# Fitting a minibinder to a yeast Hsp40

The surface this binder covers is a patch of helices and a connecting loop, where aromatic and aliphatic side chains lie among charged ones. It belongs to a type II Hsp40 co-chaperone from Saccharomyces cerevisiae. The binder is a 68-residue protein with three helices.

Target sequence: SVKETKLYDLLGVSPSANEQELKKGYRKAALKYHPDKPTGDTEKFKEISEAFEILNDPQKREIYDQYGLEAARSGGPSFGP

Starting binder: ARRRLRRALRELRRAARAGDEELVERTASRYFEELLALPPSAIPAAVEAVVFGDTLKRRLRRERRRRQ

Predicted structure:
């Protein structure tokens, strides 16, 4: 199982989602919260776009699945400056 | 890439205003093709630029004036 599901929940997809499902989920969520819409939310749109950036990259996704969001943002558990 | 994204957004806006659901679907698909052509890390800035372009144009005019 994955450490947390926040990013998958933001895209509305399963933790087992493939590349096509990730892109479809991002499209749906990004349109829903798009800054151009009256019901849009720029901060939410940024969160959703970050989720896609992490999950769409196999290396970042693996780090996220094992260690969570903060590890994925910093490139994994390895220490670097 | 930003020029095509801006044009695609304009077409989507027009379809939405017209209430043409089929056209909205087609123009939304085109918009997201252009969006996904960008590196994911560049998407938020590009969307901000095409959505809020007038604000960015005013900021660039101020910066250009300072450089003169």
């Amino acid at each position: 199982s994955v450490k947390e599901t926040k990013l998958y929940d933001l895209l509305g997809v399963s933790p087992s989602a493939n590349e096509q499902e990730l892109k479809k989920g991002y499209r749906k969520a990004a349109l829903k919260y798009h800054p151009d819409k009256p019901t849009g939310d720029t901060e939410k749109f940024k969160e959703i776009s970050e989720a896609f950036e992490i999950l769409n990259d196999p290396q970042k996704r693996e780090i996220y699945d094992q260690y969570g969001l903060e590890a994925a943002r910093s490139g994994g558990p390895s220490f670097g400056p | 890439a930003r020029r095509r994204l801006r044009r695609a957004l304009r077409e989507l806006r027009r379809a939405a205003r017209a209430g043409d659901e089929e056209l909205v679907e087609r123009t939304a698909s085109r918009y997201f093709e252009e969006l996904l052509a960008l590196p994911p890390s560049a998407i938020p800035a590009a969307v901000e630029a095409v959505v809020f372009g007038d604000t960015l144009k005013r900021r660039l005019r101020r910066e250009r004036r300072r450089r003169q």

Nothing here is measured at the bench: structures and outcomes alike are computed predictions. Each trial mutates the binder and is compared with the reference, the best design so far.

## Helix 3 and the target's aromatic patch

What happens with Ser41Ala and Gly53Ala, both in helix 3, where the serine only grazes the target's Glu53 and the glycine has no lasting contact? Predicted affinity is far lower, and the variant finds no reliable placement on the target. Such sparse contacts do not explain so large a loss.

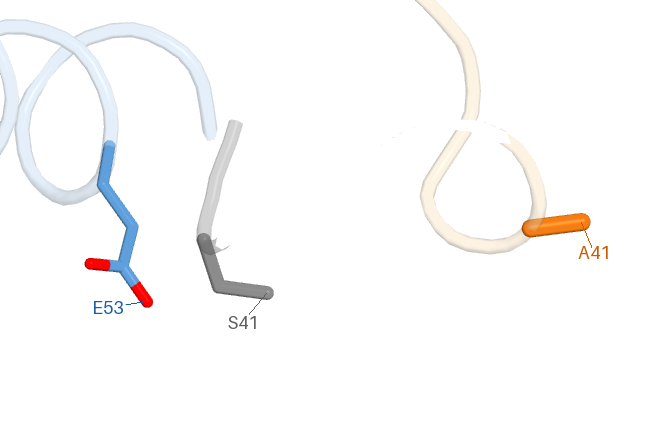
Ser41Ala is overlaid on the reference pose near the target's Glu53, with the old side chain gray, the new one orange and target residues blue. Here and below, any dashes link polar atoms that lie close in one sampled model; the text counts only contacts that most of the models share.

Binder Ile43 rests against the target's Tyr26 and Phe45, while Arg66, at the far end of helix 3, has no partner. How do Ile43Tyr and Arg66Ala fare? The calculation strongly disfavors them, and no clear binding mode emerges. A rigid ring may not fit where the isoleucine sits in this pose, though the two mutations cannot be separated.

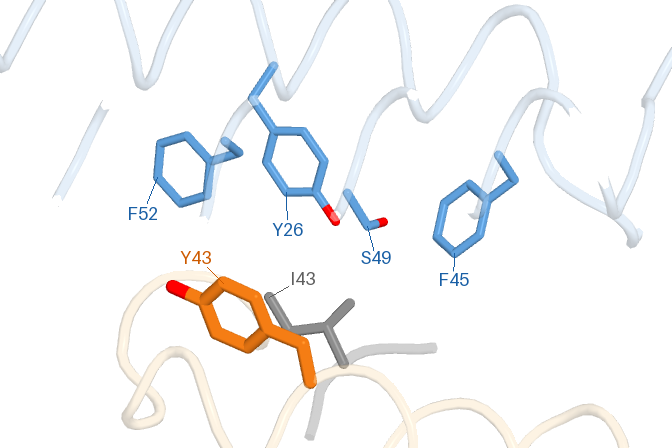
Ile43Tyr is overlaid on the reference pose among the target's Tyr26, Phe45, Ser49 and Phe52.

And if Ile43Tyr comes with Val24Ala, at a helix 2 position that makes no steady contact? The modelled interaction gets much weaker, again without a trustworthy pose. Suspicion falls on the shared tyrosine, but neither trial tests it alone.

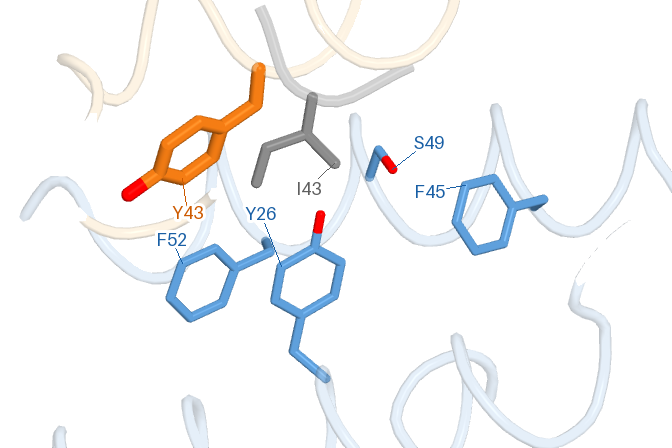
Ile43Tyr appears with the target's Tyr26, Phe45, Ser49 and Phe52.

## Helix 2 and the contacts with the target's loop

In helix 2, Glu25 forms a salt bridge with the target's Arg27, and in helix 3, Val51 lies against the target's loop residues Pro35 and Asp36. What do Glu25Gln and Val51Lys do? This variant is expected to be a much weaker binder, and its position is uncertain. Glutamine cannot supply the bridge's charge, and lysine puts a long charged chain in place of a compact nonpolar one. Either could be costly.

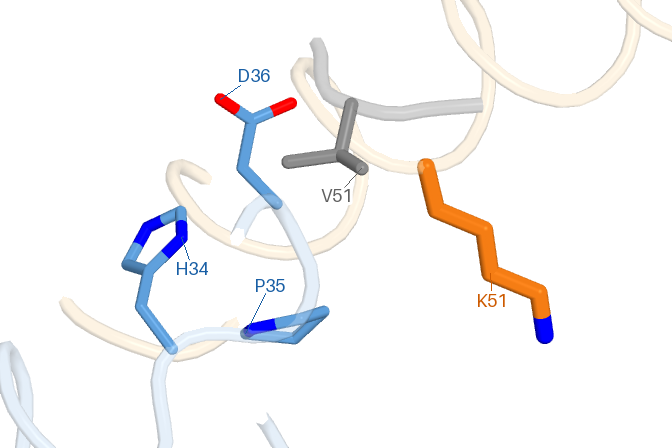
Val51Lys is overlaid on the reference pose beside the target's His34, Pro35 and Asp36.

What about Ser29Gln with Phe32Tyr? The serine hydrogen-bonds to the target's Arg27, and the phenylalanine nestles among the target's Tyr26, Arg27, Ala30 and Leu31. The pair is expected to hurt badly, leaving no dependable pose. The added hydroxyl may be buried without a partner, or the longer glutamine may overshoot the serine's hydrogen bond.

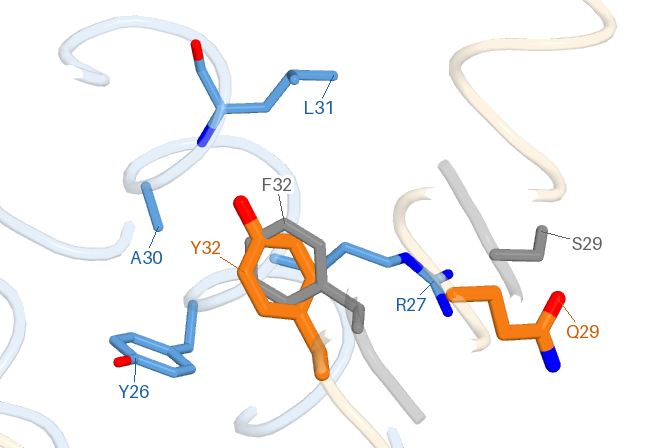
Phe32Tyr and Ser29Gln are shown with the target's Tyr26, Arg27, Ala30 and Leu31.

Leu9 in helix 1 brushes the target's His34 and Asp36, while Val47 in helix 3 presses on the target's His34, Pro35 and Phe45. Which way do Leu9Lys and Val47Glu move the prediction? Predicted affinity is much lower, with no settled placement. Burying glutamate in a largely nonpolar site probably costs too much lost hydration, and the lysine might disturb the binder's own fold.

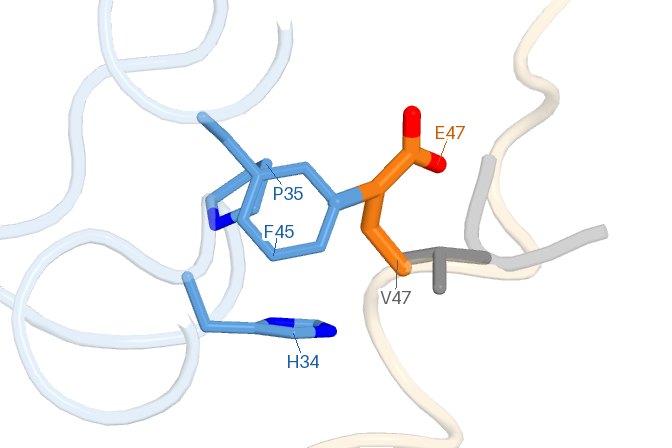
Val47Glu is drawn with the target's His34, Pro35 and Phe45.

One turn along from binder Phe32, Leu36 touches the target's Lys23, Tyr26 and Phe52. What follows from Phe32Leu and Leu36Lys? The modelled interaction gets far weaker, and the pose becomes unreliable. Both original side chains cover the target's Tyr26, so shrinking one and charging the other plausibly breaks up a shared hydrophobic contact.

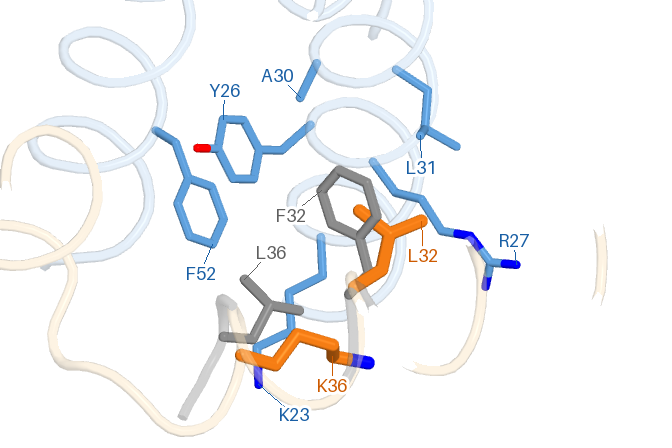
Phe32Leu and Leu36Lys are overlaid on the reference pose with the target's Lys23, Tyr26, Arg27, Ala30, Leu31 and Phe52.

How does the target receive two acids, Ser29Asp and Leu36Glu, at positions that touch its Arg27 and Lys23 respectively? They are disfavored by the calculation, plainly though less severely, and no convincing pose results. The charges look complementary, but glutamate is probably a poor substitute for leucine against two aromatic rings. The starting design remains the reference.

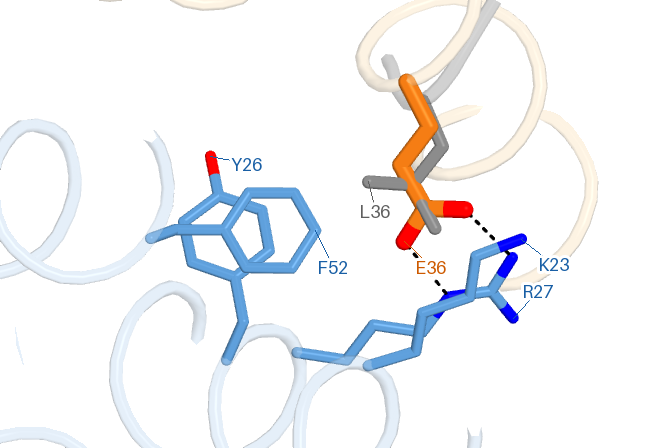
Leu36Glu appears with the target's Lys23, Tyr26, Arg27 and Phe52.

## The binder's loop and its flanking helices

Binder Leu38 sits in the loop between helices 2 and 3, with no steady target contact. What if Leu38Lys accompanies Ile43Tyr, which replaces the isoleucine lying on the target's Tyr26 and Phe45? Predicted affinity is far higher, and both mutations pass into the new reference.

The binder shifts its pose. Its Tyr43 now lies against the target's Phe52 and Glu53 and hydrogen-bonds to the target's Asn56. Binder Glu33 gains a salt bridge to the target's Lys23, and binder Val47 gains contact with the target's Tyr26 and Ala30. In exchange, the binder's Arg13 loses its salt bridge to the target's Asp36, and binder Tyr31 leaves the target's His34.

Lys38 has no lasting partner on the target, yet the same tyrosine is disfavored in both earlier pairings. Perhaps the altered loop allows an arrangement that uses both ring and hydroxyl. The gain belongs to the pair.

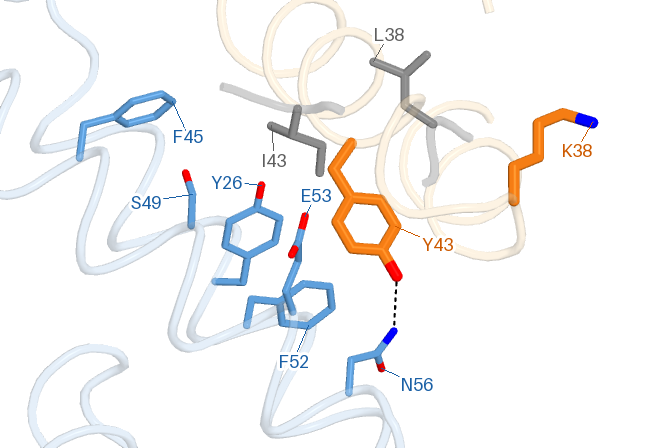
Ile43Tyr and Leu38Lys are shown with the target's Tyr26, Phe45, Ser49, Phe52, Glu53 and Asn56.

In this pose, binder Ala28 skims the target's Arg27, and binder Glu48 hydrogen-bonds to the target's His34. Where do Ala28Glu and Glu48Leu lead? The calculation heavily disfavors them and cannot place the binder with confidence. Leucine cannot keep that hydrogen bond, and glutamate may be too bulky at position 28 despite the nearby positive charge.

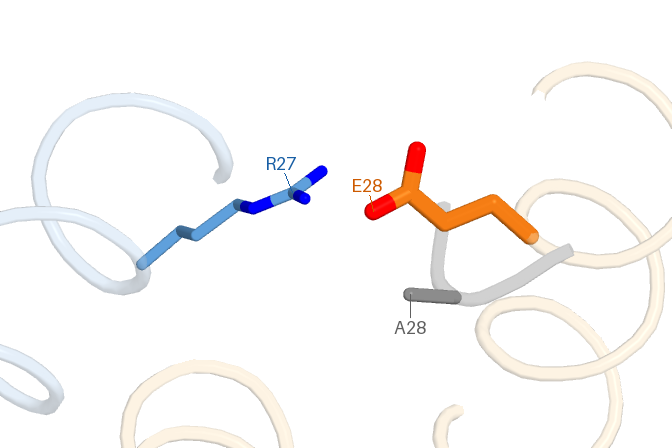
Ala28Glu is overlaid on the reference pose next to the target's Arg27.

## Positions outside the contact surface

Neither Arg4 in helix 1 nor Ala49 in helix 3 keeps contact with the target. Do Arg4Leu and Ala49Val matter? The variant is expected to be a stronger binder and becomes the reference, carrying both forward. Neither new side chain engages the target, so contacts do not explain the gain. Better packing within the binder is one possibility.

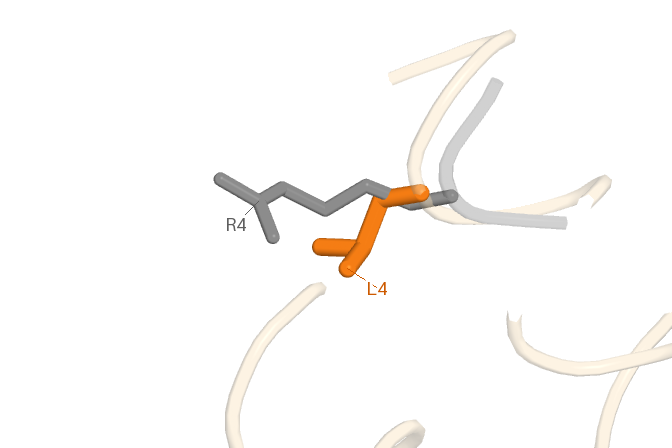
Arg4Leu is shown with no target residue near enough to draw.

What of Val24Ala and Thr27Ile, at two helix 2 positions that likewise lack a target partner? Predicted affinity is essentially unchanged, and the reference stays as it is. Both new residues remain out of steady contact, which suggests some freedom here in this version of the binder.

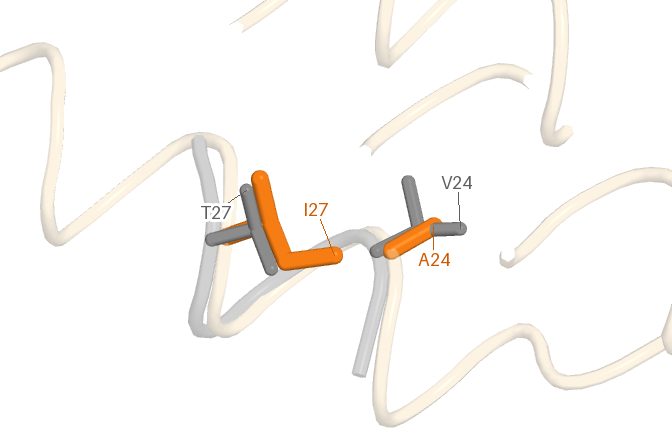
Val24Ala and Thr27Ile are shown with no target residue within drawing range.

## The charged rim and the start of helix 3

Binder Ser29 hydrogen-bonds to the target's Arg27, and binder Glu33 pairs with the target's Lys23. What comes of Ser29Asp and Glu33Asp? The modelled interaction gets weaker. Asp29 does form a salt bridge with the arginine, but the shorter Asp33 scarcely reaches the lysine, and binder Val51 loses the target's Leu31. These losses appear to outweigh both the new bridge and the removal of a like-charge approach between binder Lys57 and the target's Arg27.

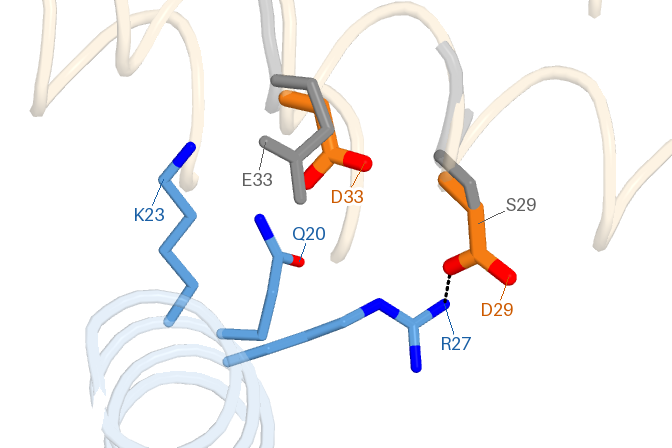
Ser29Asp and Glu33Asp appear with the target's Gln20, Lys23 and Arg27.

What is the effect of Glu33Arg and Glu48Ala, which replace the partners of the target's Lys23 and His34? They are expected to hurt greatly. Neither new residue holds a contact, and the binder's Phe32, Tyr43 and Val51 lose their packing against the target's Tyr26, Glu53 and Leu31 respectively. The lysine probably repels arginine, and alanine's side chain cannot hydrogen-bond, so two polar anchors go at once.

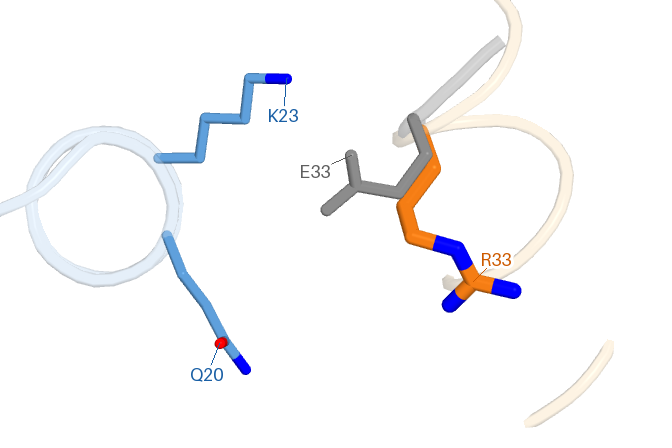
Glu33Arg is drawn with the target's Gln20 and Lys23.

Pro40, at the start of helix 3, leans on the target's Glu53. How does Pro40Lys do alongside Ser29Tyr, which replaces the serine bonded to the target's Arg27? Predicted affinity is far lower. Tyr29 keeps the hydrogen bond and adds packing against the arginine, but binder Glu25 loses its salt bridge there. Lys40 still touches the target's Glu53 but approaches the target's Lys60, a like charge. Binder Tyr43 and Val51 also slip off the target's Glu53 and Leu31, so the larger side chains seem to make contacts at the expense of others.

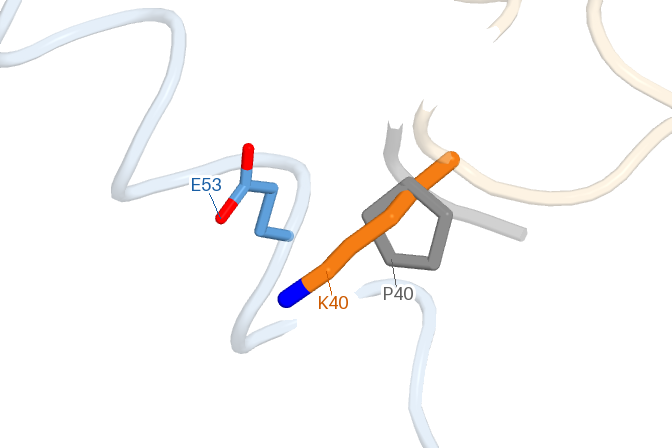
Pro40Lys is shown beside the target's Glu53.

Suppose the mutations are Glu33Ile and Pro40Gly, at the positions facing the target's Lys23 and Glu53. What then? This design is expected to be a far weaker binder. Ile33 touches the lysine without pairing with its charge, Gly40 holds no contact, and binder Val51 parts from the target's Leu31. The missing salt bridge and a more flexible helix start are both plausible causes.

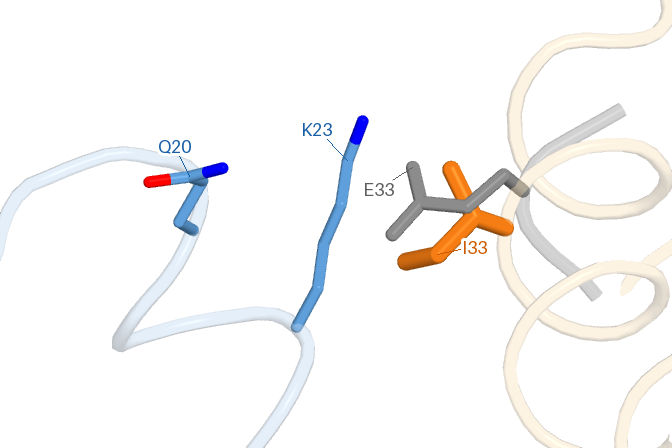
Glu33Ile appears with the target's Gln20 and Lys23.

Val50 in helix 3 sits against the target's Arg27 and Leu31. What happens when Val50Asn joins Glu33Met, at the salt bridge to the target's Lys23? The modelled interaction gets much weaker, with no pose firm enough to interpret. The likely trouble is a double mismatch: a neutral side chain faces a charge, while a polar amide faces leucine.

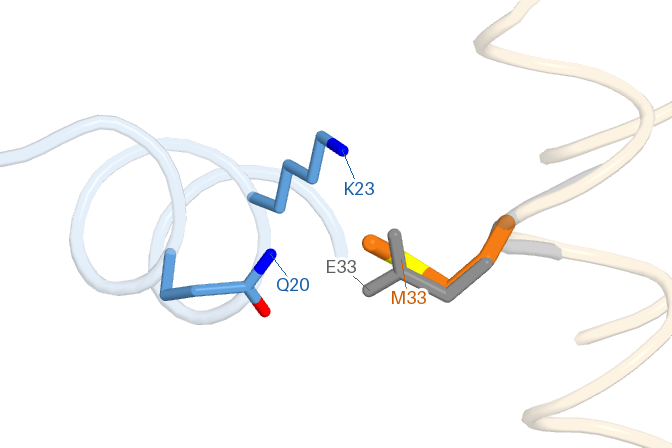
Glu33Met is overlaid on the reference pose near the target's Gln20 and Lys23.

How do Pro40Leu and Glu48Asn fare, replacing the proline on the target's Glu53 and the glutamate bonded to the target's His34? They are strongly disfavored by the calculation. Leu40 keeps the proline's contact, but Asn48 only brushes the histidine, and binder Tyr43 loses the target's Glu53. Asparagine may be too short, and proline may offer a backbone shape that leucine cannot.

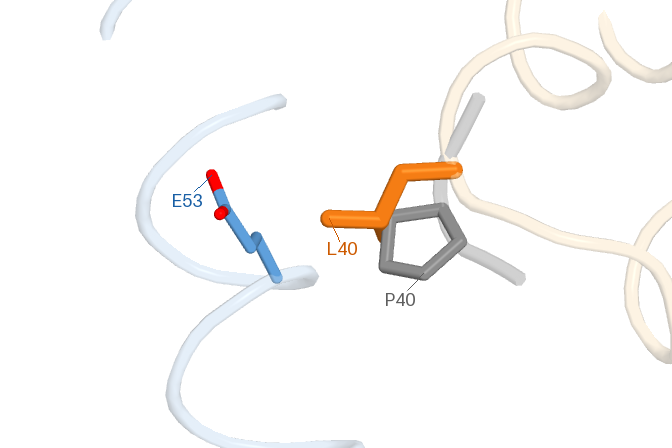
Pro40Leu is drawn beside the target's Glu53.

## The interface as a whole

The best design overall carries Arg4Leu, Leu38Lys, Ile43Tyr and Ala49Val, and its predicted affinity is far higher than that of the start, with a confidently modelled interface.

Final binder: ARRLLRRALRELRRAARAGDEELVERTASRYFEELLAKPPSAYPAAVEVVVFGDTLKRRLRRERRRRQ

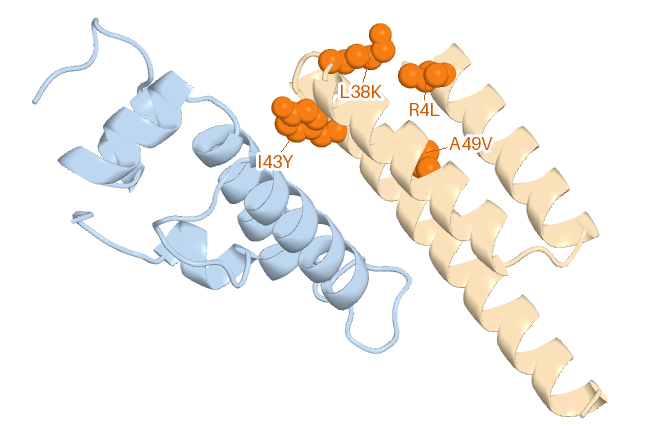
The whole final complex shows the target in pale blue and the binder in pale orange, with side chains that differ from the start as orange spheres.

What, then, does this target want? The predictions favor a nonpolar center. The binder's Phe32, Leu36 and Val47 surround the target's Tyr26, while binder Val50 and Val51 cover the target's Leu31. Tyrosine at binder position 43 adds a ring against the target's Phe52 and a hydrogen bond to its Asn56, but is favored here only in company with Lys38 in the binder's loop. Away from the interface, the binder's Leu4 and Val49 are favored as a pair.

Around that center, the predictions favor acids with enough reach: binder Glu25, Glu33 and Glu48 for the target's Arg27, Lys23 and His34 respectively. They also favor keeping a small hydrogen-bonding serine at binder position 29 and proline at 40.

Because every trial pairs two mutations, advice on any single position is an inference. Still, the calculations consistently disfavor variants that put charge into the nonpolar center, that shorten, neutralize or reverse the rim glutamates, or that place bulkier side chains at positions 29 and 40.